The target is a transcriptional regulator from Actinomycetes, or possibly one domain of it. Its binding site spans an acidic loop and strand, the neighbouring helix, and a partly hydrophobic stretch further along the chain. The binder is a 65-residue minibinder. Every structure and binding effect described here is computed, and none is measured.

Target sequence: MIADDKGAVPRGYRFADHVPYDTPDDLSELQGPTSGIVRVGPHIDTSQDPTYDLADASDLIALYSAVVRAGSADDHRRLLDRATLERLWPDLVLPHRCRETWTAHFPRLRTLGLRALSV

Starting binder: NIIYIIEYFVNKERLKIAQKMLNEVEEELKKNLYKGEKDKEIRKILRFIILILKPAIEYLKDKLQ

Co-folded model of the target and the binder:
């Protein structure tokens, strides 16, 4: 408006639809469970039964995709295992900006490639 | 230019449809427990639909910015 560019920018760009993706500080922090049943919070899975069986290949990919996309750094540390994440990474179904955020912070992931749908 | 205008409206309609579908699947999973053996497979399918829709919606939101 009449305000300088700084005043107009906050009002004109509400950002509500561009939530930044969180990551852990380092992949070595990721020492979560590798077996059993995992339950996640409603910010990750809003369903009536938000549990995942880590022995089920479909559940495992769904869990890791959801936690990477929607989890906080604390969720990542609590729920993800580094070796499992690296093994699954090419198969995770993630938003393009999410995948780019993680590979920018963790170049090791970039070298693992991509097989799954990424939009 | 006209190509940008057409692309914008097509993407806006795609976003509306994807969001509606996501809401419907999420509401279905909130209302129903899906505990039986047959129901567990249905739950996996619904989870897969969500898994695909979330990235698609984010992509469409980016295109409309």
């Amino acid at each position: 408006m009449i305000a300088d560019d700084k005043g107009a920018v906050p009002r004109g760009y509400r950002f509500a639809d561009h939530v930044p993706y969180d990551t852990p500080d380092d992949l070595s922090e990721l020492q979560g469970p590798t077996s059993g049943i995992v339950r996640v919070g409603p910010h990750i899975d809003t369903s009536q039964d938000p549990t995942y069986d880590l022995a089920d290949a479909s559940d495992l990919i769904a869990l890791y995709s959801a936690v990477v996309r929607a989890g906080s750094a604390d969720d990542h540390r609590r729920l993800l295992d580094r070796a499992t994440l690296e093994r699954l990474w090419p198969d995770l179904v993630l938003p393009h900006r999410c995948r780019e955020t993680w590979t920018a912070h963790f170049p090791r992931l970039r070298t693992l490639g991509l097989r799954a749908l990424s939009v | 230019n006209i190509i940008y205008i057409i692309e914008y409206f097509v993407n806006k309609e795609r976003l509306k449809i994807a969001q509606k579908m996501l809401n419907e699947v999420e509401e279905e999973l909130k209302k129903n427990l899906y505990k039986g053996e047959k129901d567990k497979e249905i739950r996996k399918i619904l989870r897969f639909i969500i898994l695909i829709l979330k990235p698609a919606i984010e992509y469409l939101k980016d295109k409309l910015q």

At the start, the binder's first helix and following loop meet target T46, S47 and Q48. Its second helix runs past target D45, D49, D56 and D59, across A62, S65 and V93, and on toward P95 and R97. The starting design is the current lead until a variant beats it.

## Round 1: L51E + E58L + Y59V + K61N

Basically, L51E + E58L + Y59V + K61N pushes predicted binding sharply downward. In the lead, binder L51 rests on target A62, S65 and V93, E58 touches target P95, and K61 pairs with target D17, while Y59 has no consistent partner. The variant cannot be placed reliably. Putting a carboxylate on a largely nonpolar patch is a plausible cost, but the substitutions are not tested separately.

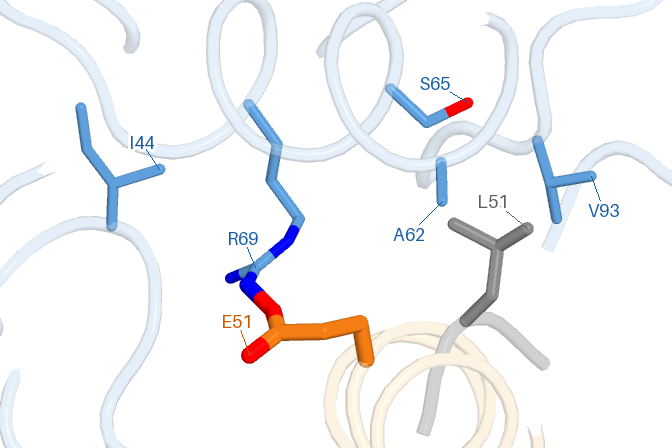
L51E near target A62, S65 and V93, with the old side chain gray, the new one orange and target residues blue. In every panel, a dashed line is a polar contact in that particular model; the text goes by what most predictions agree on, which may be fewer bonds.

## Round 2: E58D

Consider E58D. Relative to the current lead, predicted affinity is lowered. Aspartate keeps the charge with one methylene less, and it still lies against target P95 as glutamate does. The contacts don't explain the drop.

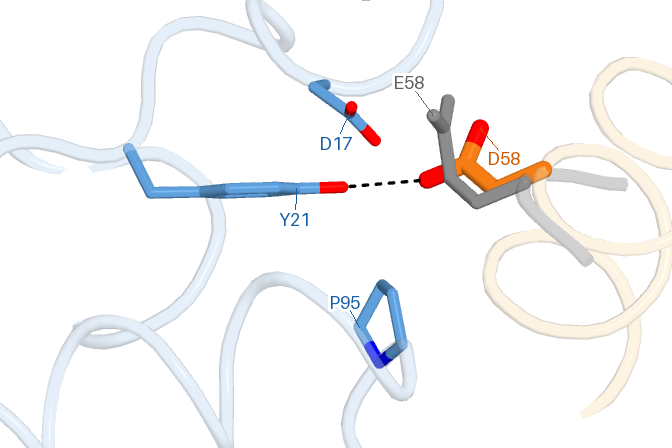
E58D with target D17, Y21 and P95.

## Round 3: K30S

Once K30S is introduced, the binder is expected to bind much more weakly. Binder K30 leans on target T46. Serine gives that up and makes a backbone hydrogen bond to target Q48, while binder R43 loses its salt bridge to target D49. The long lysine may help seat the first helix against this loop.

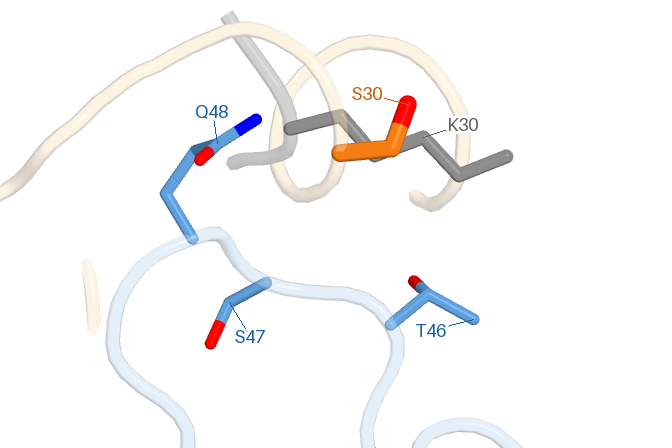
K30S beside target T46, S47 and Q48.

## Round 4: K44Q

The K44Q variant should, by prediction, bind less tightly than the current lead. The salt bridge from binder K44 to target D56 becomes hydrogen bonds to target D56 and D59. Binder K40 picks up a bridge to D56, but binder L33 leaves target Q48 and the bridge from binder R43 to target D49 goes too. A neutral amide seems a poorer match for this acidic surface.

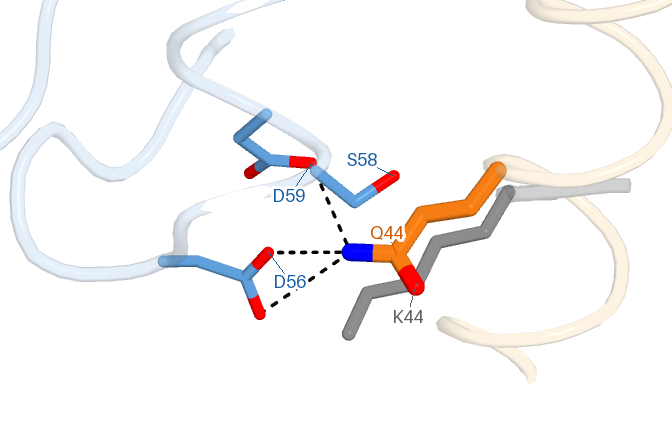
K44Q with target D56, S58 and D59.

## Round 5: K54F

K54F on the binder: predicted binding far down against the current lead. Binder K54 lies against target R69, putting like charges together. Phenylalanine removes that repulsion and could in principle stack on the arginine, yet no dependable complex emerges. The old contacts offer no clear reason.

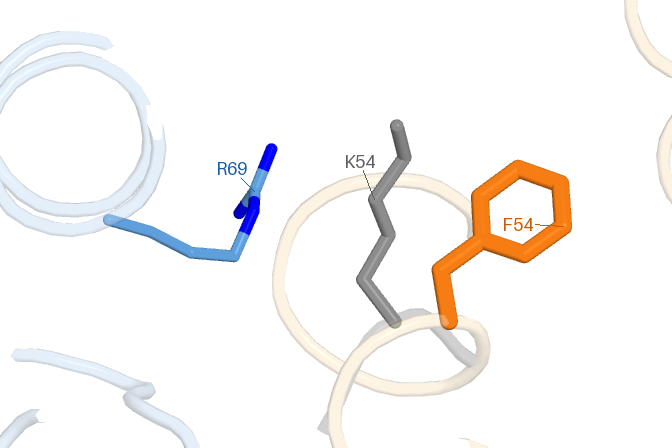
K54F near target R69, with the variant laid onto the earlier design's pose.

## Round 6: R47K

Basically, R47K moves computed binding downward. Binder R47 forms salt bridges with target D45 and D59, hydrogen bonds to the backbone of target D49 and T51, and rests against target Y52. Lysine keeps only the links to D45 and D49. Charge alone is apparently not enough, probably because arginine's flat guanidinium can serve more partners at once than an amine can.

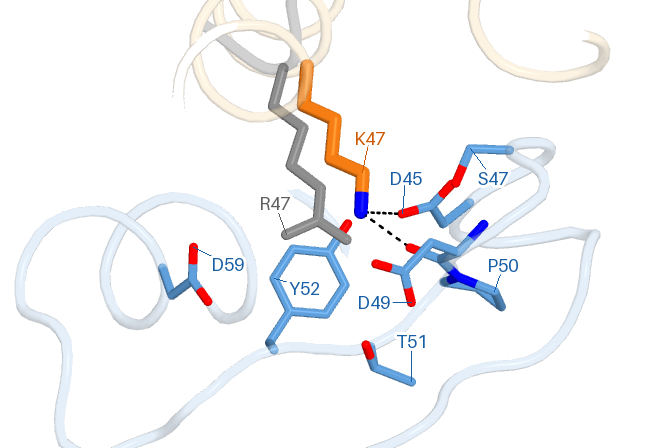
R47K among target D45, D49, T51, Y52 and D59.

## Round 7: L29N + K54E + P55H + E58M

Consider L29N + K54E + P55H + E58M. Predicted affinity falls far below that of the current lead. Before the change, binder L29 touches target S47 and shares a backbone hydrogen bond with Q48, and binder P55 nestles against target V93, L94 and P95. The variant's position is too uncertain to read new contacts. K54E offers target R69 an opposite charge, but any benefit is hidden in the combination.

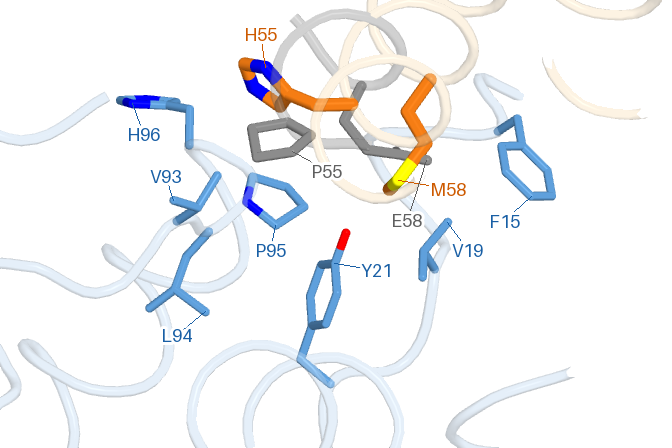
E58M and P55H near target Y21, V93, L94 and P95.

## Round 8: P55A

Once P55A is introduced, the design becomes a tighter binder in the model. Where proline touches target V93, L94 and P95, alanine touches P95 and V119. Further back along the helix, binder F48 now settles onto target S58, I61 and A62.

Proline lacks the backbone NH needed for helical hydrogen bonding, whereas alanine favors helices. A more regular second helix may be what brings F48 into contact. P55A is carried forward in the new lead.

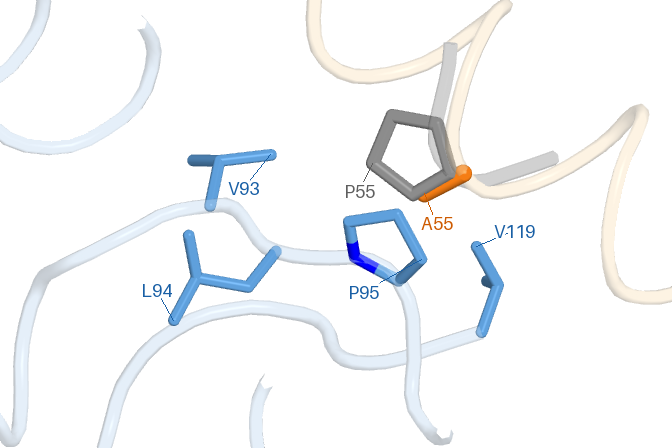
P55A with target V93, L94, P95 and V119.

## Round 9: E58D

The E58D variant is predicted to bind about as well as the current lead. With A55 present, binder E58 hydrogen bonds to target Y21 and the R97 backbone, and lies against Y21, P95 and R97. Aspartate keeps the Y21 hydrogen bond and P95 contact and gains a salt bridge to R97, while binder D62 loses its own bridge to that arginine.

This looks like an even trade, and the lead keeps E58. The same substitution is unfavorable in round 2, so its effect depends on the background.

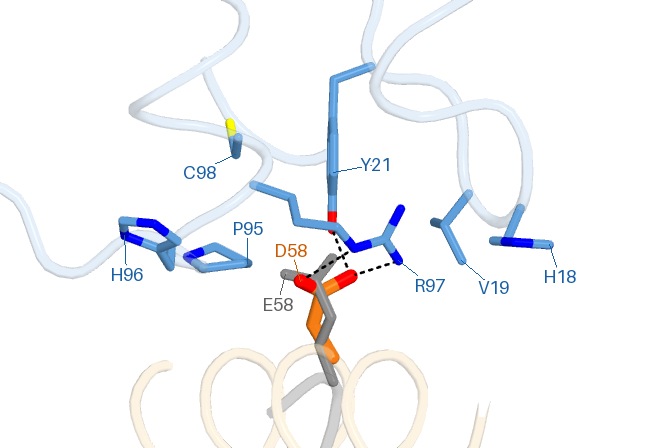
E58D on the A55 background, with target Y21, P95, H96 and R97.

## Round 10: K31E + R43A + L51H + E58R

K31E + R43A + L51H + E58R on the binder: computed binding steeply down, with no trustworthy docked structure. Binder K31 only grazes target Q48, but R43A removes the partner of target D49, L51H puts a polar ring on the patch around target A62 and V93, and E58R brings a positive charge toward target R97. Any of these could contribute.

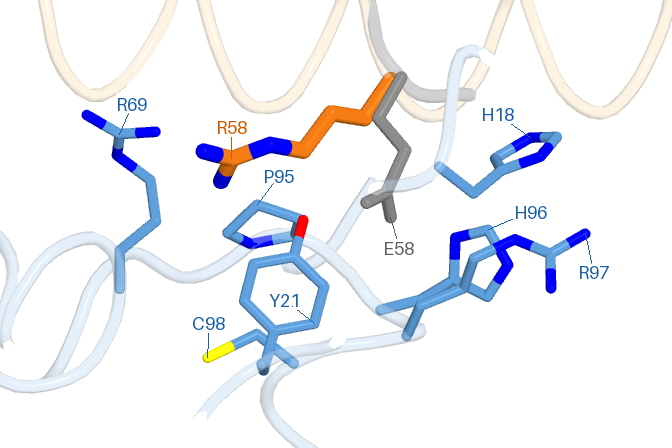
E58R near target Y21, R69, P95 and R97, with the variant laid onto the earlier design's pose.

## Round 11: L29V + L51A + A56M + Y59W

Basically, L29V + L51A + A56M + Y59W sends predicted binding downward. Binder V29 still touches target S47 but lacks leucine's backbone bond to Q48. Binder L51 covers target A62, S65, A66 and V93, whereas alanine reaches only V93, and binder F48 also slips off A62. Neither M56 nor W59 keeps its predecessor's contact with target V119.

New hydrogen bonds from binder R43 and E58 to the target backbone do not make up the difference. Thinner hydrophobic packing is a reasonable explanation, though no substitution is isolated.

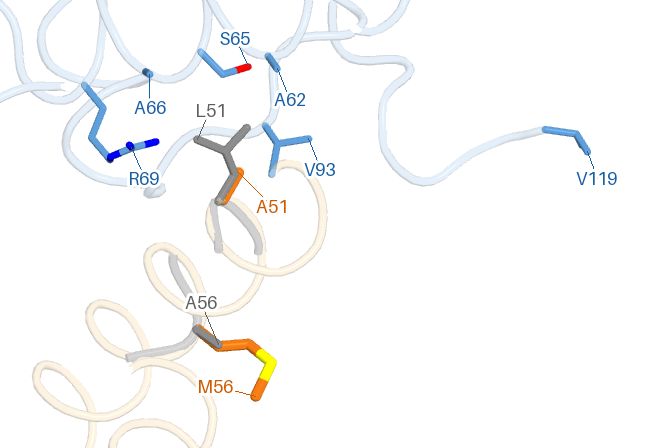
L51A and A56M with target A62, S65, A66, V93 and V119.

## Round 12: K30N

Consider K30N. Against the current lead, modelled affinity drops. Asparagine trades lysine's contact with target T46 for a hydrogen bond to the Q48 backbone, and binder L29 loses its own backbone bond to Q48. As with serine in round 3, a shorter polar residue gains one interaction but seems to unsettle others along this loop.

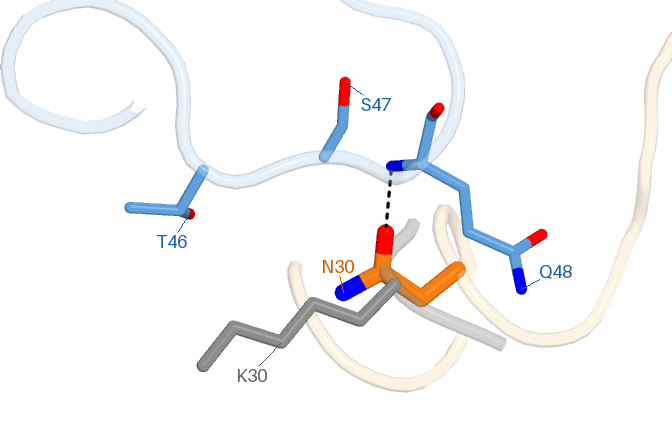
K30N beside target T46, S47 and Q48.

## Round 13: L29A + K30Y + A55S + D62N

Once L29A + K30Y + A55S + D62N is introduced, predicted binding becomes far weaker. Both ends of the interface change: binder L29 and K30 sit on the target's T46 to Q48 loop, while binder A55 touches target P95 and V119 and binder D62 pairs with target R97. No convincing arrangement is found for the variant, so the cause stays unresolved.

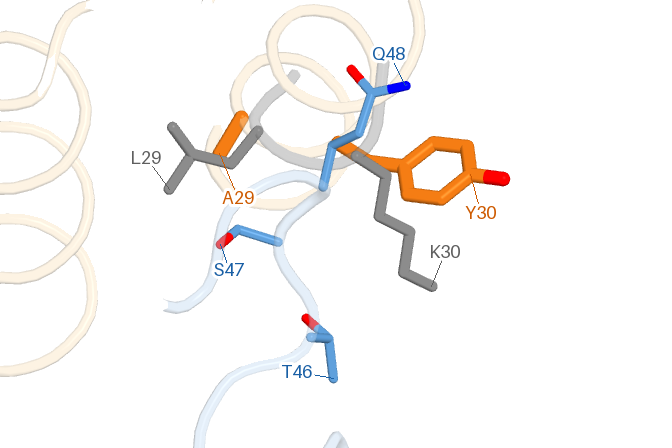
K30Y and L29A near target T46, S47 and Q48, with the variant laid onto the earlier design's pose.

## Round 14: L29Y + R43K + K54Y + E58D

The L29Y + R43K + K54Y + E58D variant should bind more tightly than the current lead, going by the prediction. Binder Y29 spreads over target D45, T46 and S47 and hydrogen bonds to D45, in place of leucine's backbone bond to Q48. Binder K43 bonds to the target D49 backbone instead of forming a salt bridge. Binder Y54 rests on target R69 without the charge repulsion. Binder D58 keeps the Y21 hydrogen bond, adds one to the target H96 backbone and takes over the R97 salt bridge from binder D62.

Elsewhere, binder E26, K31 and R47 gain hydrogen bonds to target T46, Q48 and Y52, respectively. R47 releases the D49 backbone, and binder A55 eases away from target P95.

All four substitutions are carried forward, and none can take the credit alone. E58D by itself is neutral in round 9, and K54F fares badly on the starting design, so a ring at 54 is no guarantee.

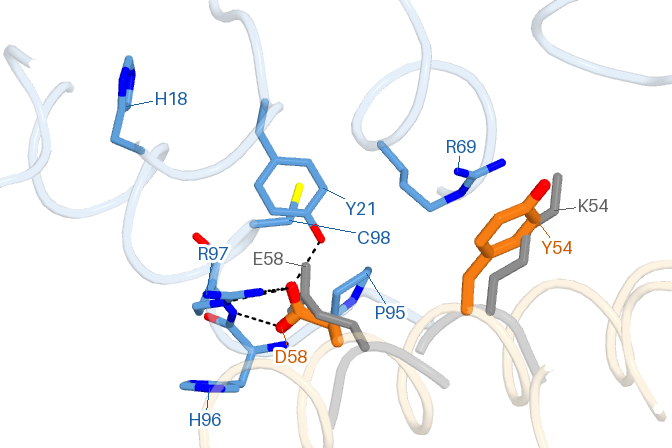
E58D and K54Y with target Y21, R69, P95, H96 and R97.

## Round 15: Y29W + L33I + R47F + A55S

Y29W + L33I + R47F + A55S on the binder: expected binding far below the current lead, and no reliable placement. Tryptophan lacks the hydroxyl that binder Y29 can offer target D45, and phenylalanine cannot replace R47's salt bridges to target D45 and D59. Binder L33's contact with target Q48 and A55's faint touch on L94 and P95 are also at stake. Leaving the aspartates unpaired is a likely cost.

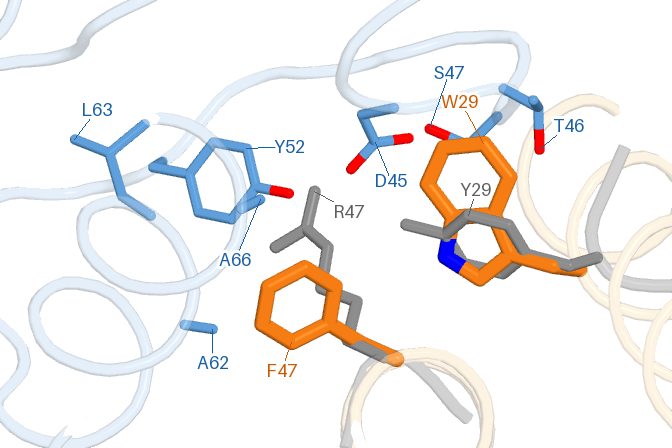
R47F and Y29W near target D45, T46, S47 and Y52, with the variant laid onto the earlier design's pose.

## Round 16: R47I

Basically, R47I alone drives predicted binding steeply downward, leaving no credible bound structure. A branched hydrocarbon can neither pair with target D45 and D59 nor hydrogen bond to target T51 and Y52 as arginine does. Together with R47K, this suggests the site needs both the charge and the hydrogen-bonding reach of arginine.

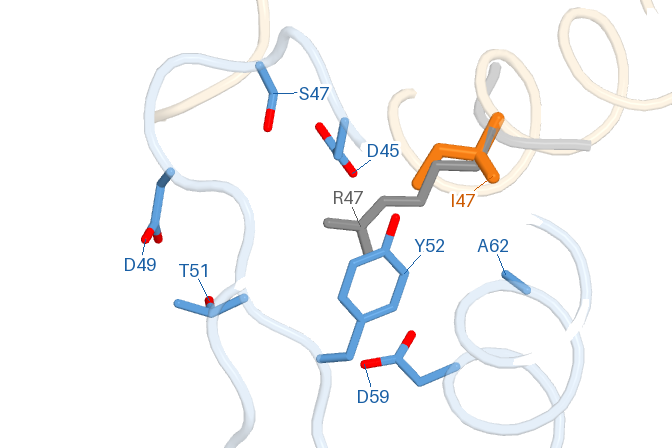
R47I near target D45, T51, Y52 and D59, with the variant laid onto the earlier design's pose.

## What the target asks of a binder

The best design overall is the round 14 lead, carrying L29Y + R43K + K54Y + P55A + E58D. It is predicted to bind far better than the start, with a confidently modelled interface.

Final binder: NIIYIIEYFVNKERLKIAQKMLNEVEEEYKKNLYKGEKDKEIKKILRFIILILYAAIDYLKDKLQ

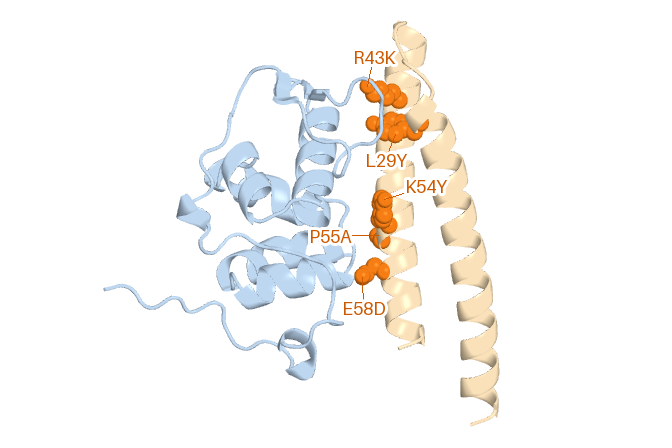
The final complex, with the target pale blue, the binder pale orange and side chains that differ from the start as orange spheres.

At the acidic end, the predictions favor arginine at binder position 47, between target D45 and D59, and lysine at 44, facing target D56. They also prefer lysine at 30 to serine or asparagine.

In the middle, they favor alanine over proline at binder position 55, with hydrophobic F48 and L51 covering the surface around target A62 and V93. Every variant replacing L51 scores lower, though always alongside other substitutions.

Toward target Y21 and R97, the models favor an acid at binder position 58, with the preferred length depending on context. Y29 on the target's D45 loop, K43 by D49 and Y54 on R69 are supported only as a set with D58.

The predictions argue against replacing R47, neutralizing K44, shortening K30 or putting proline back at 55. They also caution against counting on a new hydrogen bond or a removed charge clash without checking what happens to the rest of the interface.